# Designing a minibinder for a bacterial nucleotidyl transferase domain

The target was a bacterial polymerase nucleotidyl transferase domain-containing protein.

Target sequence: MYKLCRVDIEQSGKIYEQLRELANLLKSEHKVNKVYLYGSFARGDFNEGSDIDLIIVGEFQGKMPQRIKKIFDLTSLPVEPLVYTEAEFEQMKQRPFLKQVLATAKEL

Starting binder: SREEVREFLRSPAGRAYRSALLANGLQDDAREWFVEQGVVDDDEFPSSLEDIDDLFDRILREEQ

Co-folded model of the target and the binder:
Amino acid sequence: MYKLCRVDIEQSGKIYEQLRELANLLKSEHKVNKVYLYGSFARGDFNEGSDIDLIIVGEFQGKMPQRIKKIFDLTSLPVEPLVYTEAEFEQMKQRPFLKQVLATAKEL
Amino acid sequence: SREEVREFLRSPAGRAYRSALLANGLQDDAREWFVEQGVVDDDEFPSSLEDIDDLFDRILREEQ
Repeated sequence: MYKLCRVDIEQSGKIYEQLRELANLLKSEHKVNKVYLYGSFARGDFNEGSDIDLIIVGEFQGKMPQRIKKIFDLTSLPVEPLVYTEAEFEQMKQRPFLKQVLATAKEL
Repeated sequence: SREEVREFLRSPAGRAYRSALLANGLQDDAREWFVEQGVVDDDEFPSSLEDIDDLFDRILREEQ
């Protein structure tokens, strides 16, 4: 029988601490300016299978798929990151997705 | 390159991107990347999310 990991209050606190640590690493060593948490982890209604929705804004080369790969190299957390340059972020803020997400997102 | 796109789409990062694309309407980002990688011409990139998702499936099935 496969054992499913349950998230509890103690484990959820460690996840947020790990996310804060990831955000600090990104800002200090990877030219990131902003990290936003959104989705179920921002609302606090996540469950065992939830991905951690992040928006990462900073200085990046290449296109978003390459930037996402880099983020996955830096953490073992089940993140679902979107990675924008500052210019891209300013442009995308006007689109429905980011308008909706940023209304309730939490900055790390 | 086509191989880099396929490798990415098979990875956990590629699954995250694909999910975000379909949920959030990131068609313009996908078009720019696929055209840059030489996988499709700009005028051949699908306009609907369903057709883009089908394109991803076709790329994943190729043996190169």

Every structure here was a computer model, and every binding outcome a prediction drawn from such models rather than a measurement.

## The binder's first two helices and target Pro65

With Y17F in place, predicted binding was weaker than for the incumbent, the best design so far, which at this point was the starting binder. Tyr17, in the binder's second helix, had packed against target Met64, Pro65 and Ile68. Phenylalanine lacks only the hydroxyl, yet the variant could not be placed reliably on the target. The hydroxyl may have mattered, although the contacts did not show how.

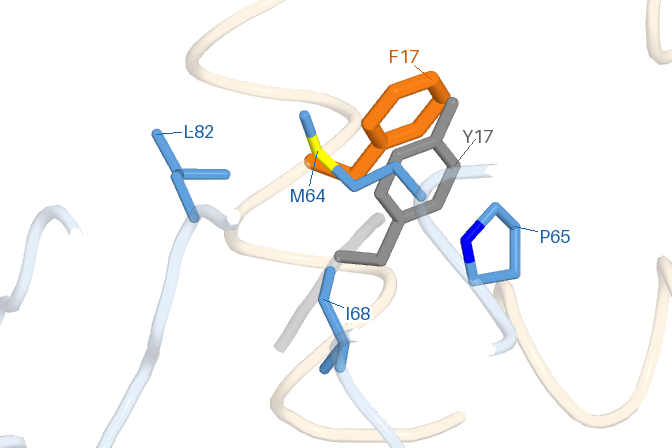
Y17F beside target Met64, Pro65, Ile68 and Leu82, with the old side chain gray, the new one orange and target residues blue. Here and below, any dashes link polar atoms that lie close in one sampled model; the text counts only contacts that most of the models share.

With F8W in place, the binder was predicted to underperform the incumbent. Phe8, in the first helix, had rested on target Pro65 and Lys69. The variant's position on the target was uncertain, but the larger tryptophan ring may have fitted that surface less well.

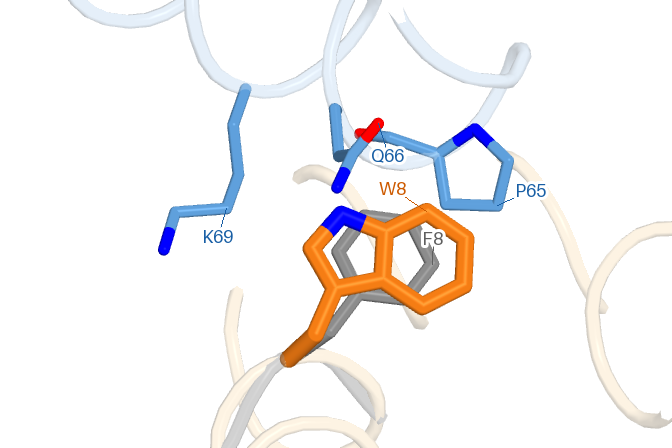
F8W laid onto the earlier design's pose, near target Pro65, Gln66 and Lys69.

Together, P12Y, Y17R and E32D probably impaired binding, according to the prediction. Binder Pro12 had packed on target Phe72, and Glu32, in the third helix, had formed a salt bridge with target Lys63. The changes added bulk at 12, put a charge against the nonpolar patch at 17 and shortened the acid's reach at 32. No dependable complex emerged, and none could be singled out.

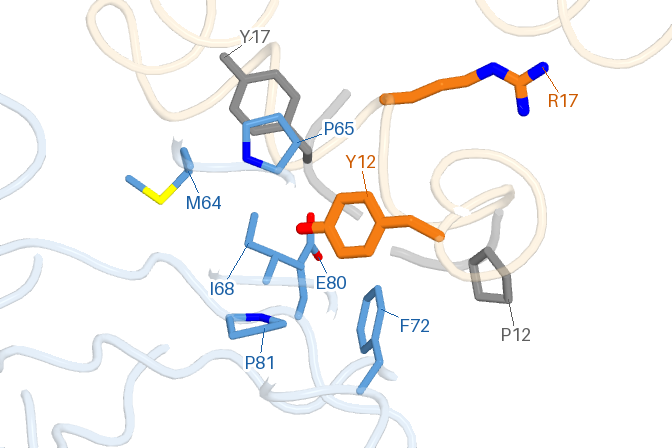
P12Y and Y17R with target Met64, Pro65, Ile68, Phe72, Glu80 and Pro81.

## The second helix and the target strand around Glu80

With A20L in place, predicted binding was far stronger than for the incumbent. Ala20, in the binder's second helix, had touched only target Leu82, whereas leucine extended along the strand to pack on Glu80 and Pro81 as well. The longer side chain probably filled space that a methyl group had left empty. Even a charged residue such as glutamate offers carbon atoms to pack against. This variant became the incumbent.

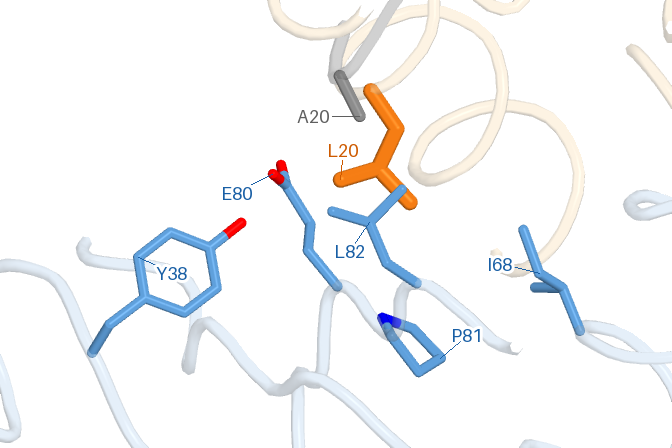
A20L among target Tyr38, Ile68, Glu80, Pro81 and Leu82.

With P12E, S19K, N24Y and D29Y in place, the binder was predicted to fall far short of the incumbent. Besides the Pro12 contact with target Phe72, these changes put at risk a hydrogen bond from binder Ser19 to target Glu80 and the packing of binder Asn24 on target Leu82 and Phe97. Asp29, in the binder's third helix, had lain against target Lys63 and Met64 and hydrogen-bonded to the Met64 backbone, a geometry tyrosine would struggle to copy. The modeling found no reliable arrangement, so the cause remained open.

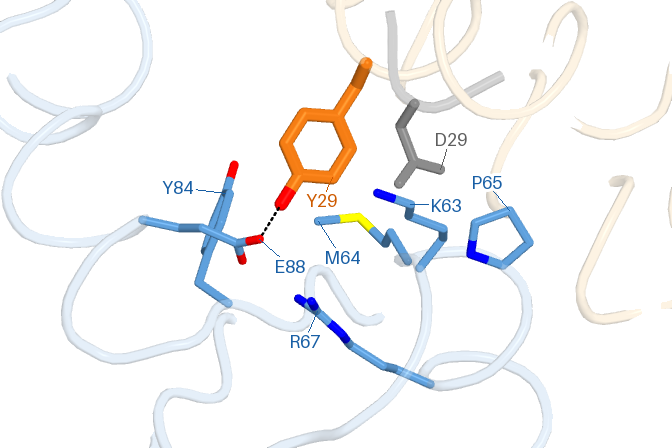
D29Y near target Lys63, Met64, Pro65, Arg67, Tyr84 and Glu88.

A16S was predicted to impair binding. Ala16, in the binder's second helix, had packed on target Phe72 and Glu80, and serine kept only the Phe72 contact. That loss may explain the result, since the added hydroxyl gained no hydrogen bond to the target in return.

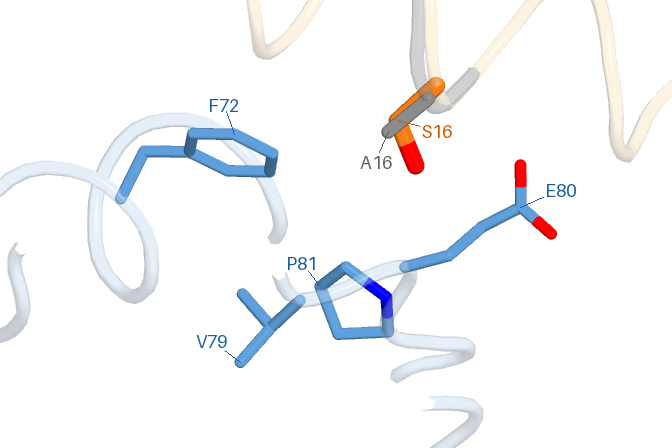
A16S with target Phe72, Val79, Glu80 and Pro81.

## Contacts around target Phe97, Met64 and Phe72

With N24F, G25Q, L26Y and D29Y in place, predicted binding was far weaker than for the incumbent. Some contacts were gained: binder Phe24 added target Tyr38 to Leu82 and Phe97, the backbone of loop residue Gln25 hydrogen-bonded to target Arg95, and binder Ala13 touched target Lys69. In the third helix, however, Tyr26 kept target Leu82 but lost Met64, while Tyr29 gave up the Met64 backbone bond and Lys63 contact and only grazed target Gln91 and Met92. Losing the hold on Met64 may have outweighed the gains.

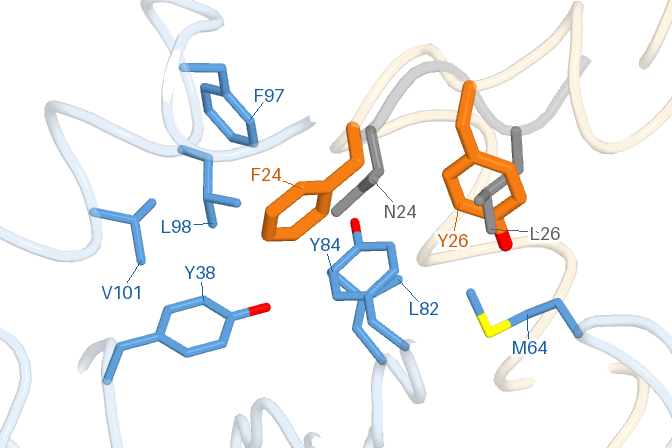
N24F and L26Y among target Tyr38, Met64, Leu82, Tyr84, Phe97, Leu98 and Val101.

With A13T, A23V and D29E in place, the binder was predicted to underperform the incumbent by a wide margin. In the second helix, Ala13 had packed on target Ile68 and Phe72, and Ala23 on target Phe97. Threonine and valine branch close to the backbone and suit helices less well than alanine, while glutamate may have overreached the Met64 backbone bond. These remained possibilities, as the variant had no trustworthy placement.

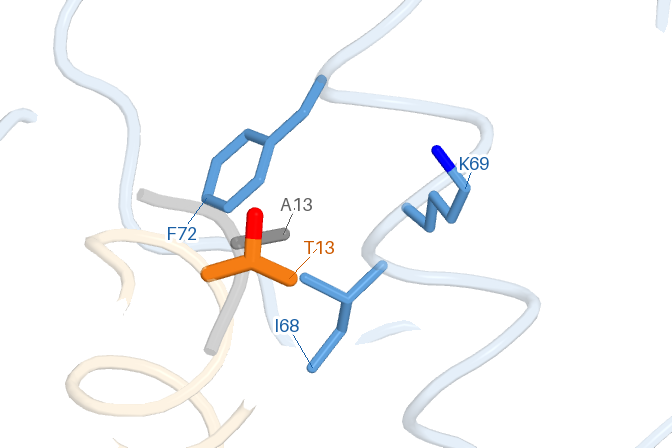
A13T beside target Ile68, Lys69 and Phe72.

A13S probably impaired binding severely, judging by the prediction. Here a single change was enough to leave the complex uncertain. The methyl of binder Ala13 had sat against target Ile68 and Phe72, nonpolar side chains that offer a hydroxyl no partner. Poor tolerance of polarity at this spot would also fit the earlier variant containing threonine.

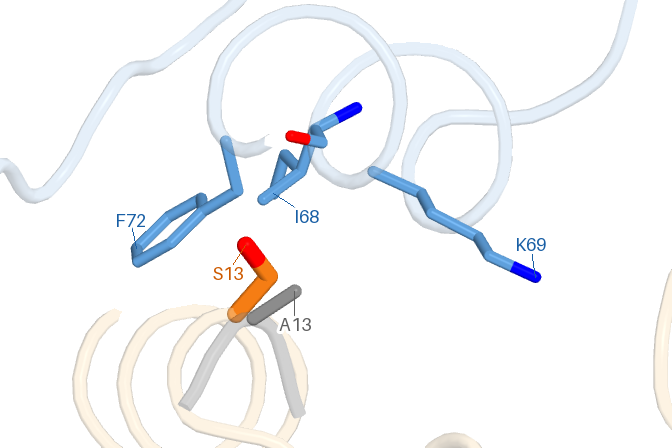
A13S laid onto the earlier design's pose, beside target Ile68, Lys69 and Phe72.

## The second helix opposite target Glu80 and Leu82

With A16S, S19R and N24A in place, predicted binding was stronger than for the incumbent. Where binder Ser19 had hydrogen-bonded to target Glu80, arginine packed on Glu80 and formed salt bridges with both it and target Asp51. Binder Ala24 retained target Leu82 and Phe97 without asparagine's polar amide, and Ser16 again touched only target Phe72. Because A16S had been unfavorable alone, the gain plausibly came from one or both of the other changes. All three were carried forward in the new incumbent.

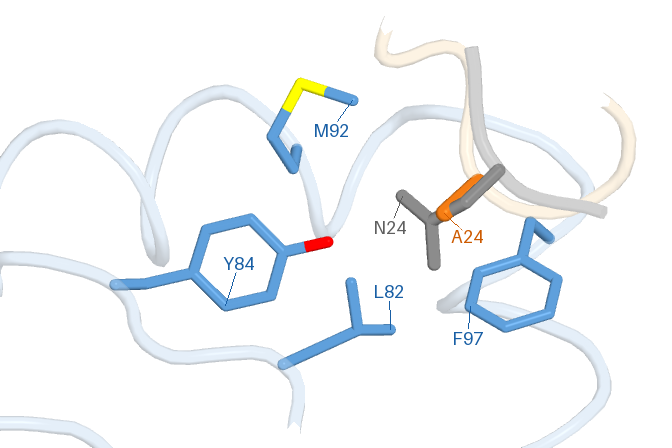
N24A with target Leu82, Tyr84, Met92 and Phe97.

With A13D, R19E and D29E in place, the binder was predicted to do far worse than the incumbent. The changes put a charge where binder Ala13 had met target Ile68 and Phe72, set an acid opposite target Asp51 and Glu80, and lengthened the side chain that had bonded to the target Met64 backbone. Burial of charge, repulsion or altered reach could each have contributed, but no credible complex was available to distinguish them.

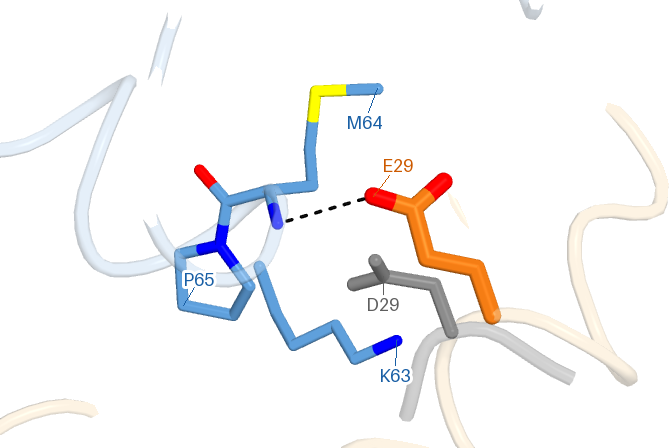
D29E near target Lys63, Met64 and Pro65.

The combination of F8N, R19V, L20I and E32D was expected to impair binding greatly. Asparagine removed the binder ring that had lain on target Pro65, and valine could not reproduce the Arg19 salt bridges. Isoleucine changed the shape presented to target Glu80 and Leu82, and aspartate offered less reach toward target Lys63. With the variant's placement unresolved, the separate costs were unknown.

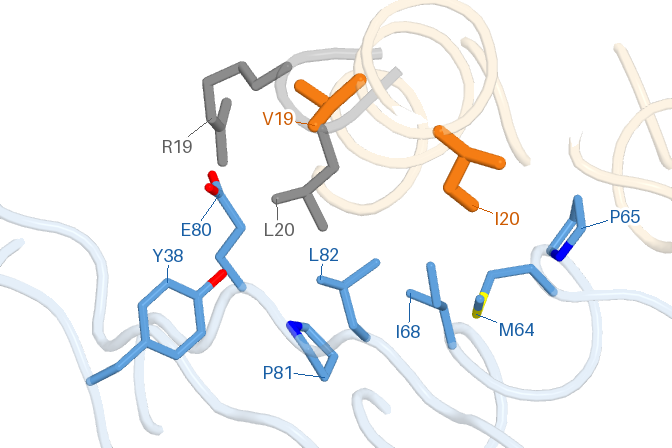
L20I and R19V laid onto the earlier design's pose, with target Tyr38, Met64, Pro65, Ile68, Glu80, Pro81 and Leu82.

With S11T, A23R, D42A and D54A in place, predicted binding was stronger than for the incumbent. Binder Ala23 had packed on target Phe97; arginine instead hydrogen-bonded to target Tyr38 and formed salt bridges with target Asp53 and Glu80. Binder positions 11 and 42, in loops, and 54, in the fourth helix, made no persistent target contact before or after. Arg23 was therefore the likeliest contributor, though it was not tested alone, and removing acids also made the binder less negative overall. This variant became the incumbent, with all four changes.

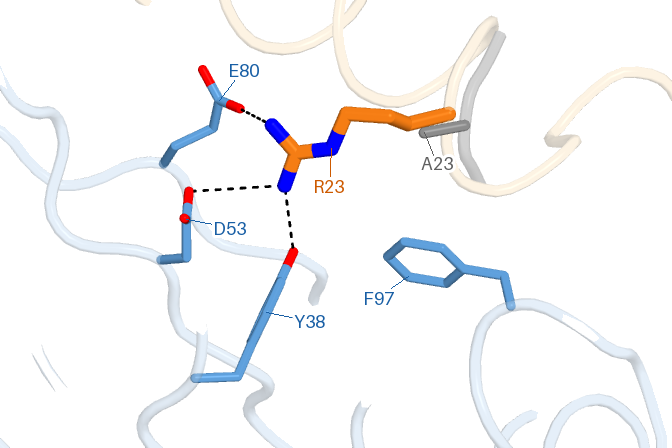
A23R among target Tyr38, Asp53, Glu80 and Phe97.

## The target surface from Met64 to Leu82

With F8W, S16K, L20R and E36Q in place, the binder was predicted to trail the incumbent badly. F8W had already been unfavorable alone against target Pro65. Long, charged side chains now also replaced binder Ser16, beside target Phe72, and Leu20, on target Glu80 and Leu82. Glu36, in the binder's third helix, had only brushed target Lys63 and Gln66. The complex was too uncertain to interpret, but nearness to Glu80 may not have been enough to make a packing position suitable for a positive charge.

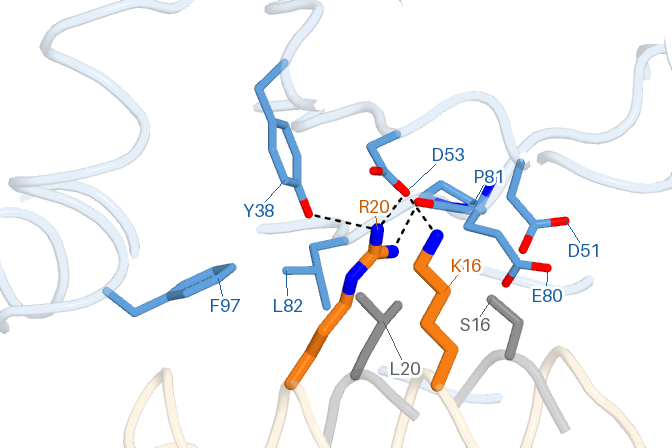
L20R and S16K with target Tyr38, Asp51, Asp53, Glu80, Pro81, Leu82 and Phe97.

In the prediction, F8Y, Y17N and R23H together probably impaired binding a great deal. Tyrosine added a hydroxyl to the binder ring on target Pro65, and asparagine removed the ring covering target Met64, Pro65 and Ile68. Histidine, shorter and usually neutral, was unlikely to replace the Arg23 salt bridges to target Asp53 and Glu80. The model did not settle on a reliable arrangement that could confirm these explanations.

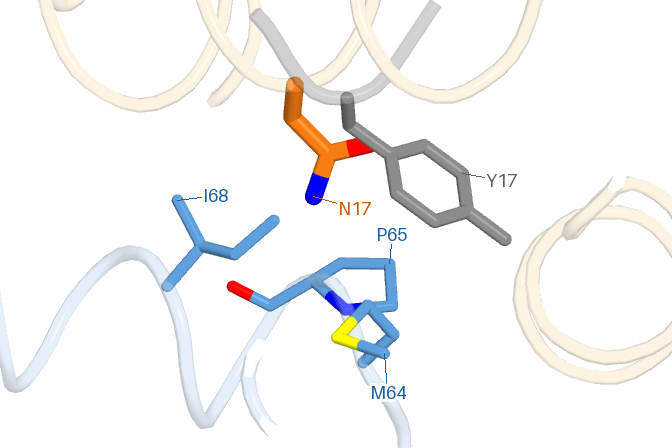
Y17N beside target Met64, Pro65 and Ile68.

With F8W, A24I, L26N and D29T in place, predicted binding was far weaker than for the incumbent. Binder Trp8 still packed on target Pro65, and Ile24 on target Leu82 and Phe97. Asn26, however, lost leucine's contacts with target Met64 and Leu82, and Thr29 lost the packing and backbone bond at Met64, merely skimming target Lys63. As in the variant combining L26Y and D29Y, a large predicted drop accompanied the third helix's loss of Met64.

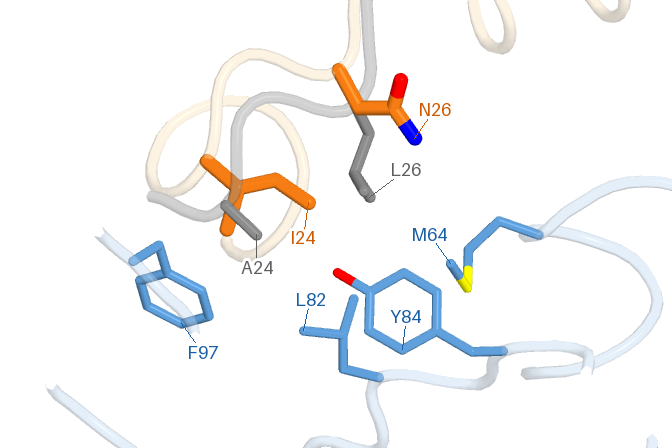
A24I and L26N with target Met64, Leu82, Tyr84 and Phe97.

With L20A, R23A and D29L in place, the binder was predicted to underperform the incumbent. Binder Ala20 kept only target Leu82, and Ala23 exchanged arginine's polar network for a faint touch on target Phe97. Leu29 left target Met64 to pack on Glu88 and Met92. Elsewhere, binder Asp28 gained a salt bridge to target Arg95 and binder Glu36 packed on target Lys63, but binder Tyr17, Leu26 and Glu32 lost their packing on target Met64, Leu82 and Lys63, respectively. The interface seemed to have shifted, with the new contacts failing to repay the losses.

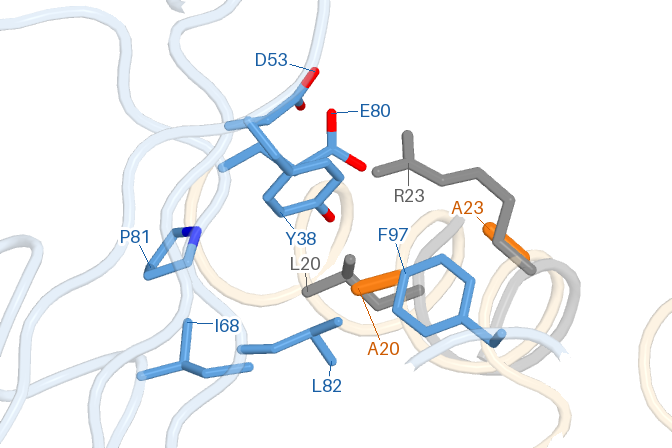
L20A and R23A among target Tyr38, Asp53, Ile68, Glu80, Pro81, Leu82 and Phe97.

## The whole interface

The best design overall carried S11T, A16S, S19R, A20L, A23R, N24A, D42A and D54A. It was predicted to bind far better than the starting binder, and its interface was modeled with confidence.

Final binder: SREEVREFLRTPAGRSYRRLLLRAGLQDDAREWFVEQGVVDADEFPSSLEDIDALFDRILREEQ

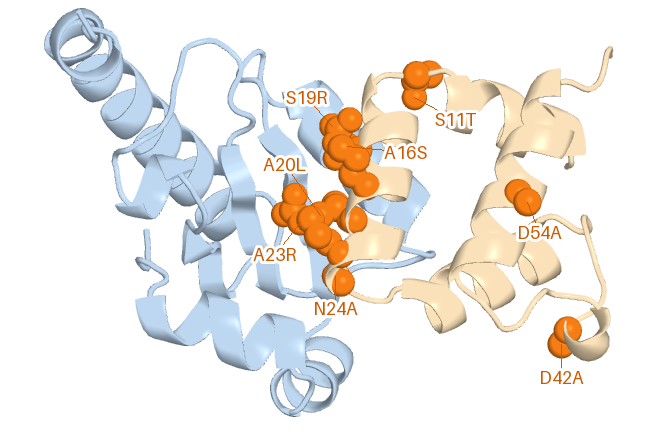
The whole final complex, with the target pale blue, the binder pale orange and side chains that differ from the start as orange spheres.

The predictions favored a binder whose second helix combined close nonpolar packing with long, positive side chains. Leucine at binder position 20, against target Glu80 and Leu82, was the only gain isolated to a single change. Arginines at 19 and 23 suited the target's acidic Asp51, Asp53 and Glu80, though each arrived with other changes. Small residues served at binder positions 13 and 16 beside target Phe72, which Pro12 also touched, and at 24 beside target Leu82 and Phe97.

Around target Lys63, Met64 and Pro65, the predictions favored keeping binder Phe8, Tyr17, Leu26, Asp29 and Glu32; Trp33 also packed there but was never varied. Every variant that replaced Asp29, and so put its Met64 backbone bond at risk, was predicted to bind less well, although all carried other changes too. The clearest things to avoid were a polar side chain at 13, tryptophan at 8 and phenylalanine at 17. Grouped changes also argued, less directly, against an acid at 19, a charge at 20 and loosening the third helix's hold on target Met64.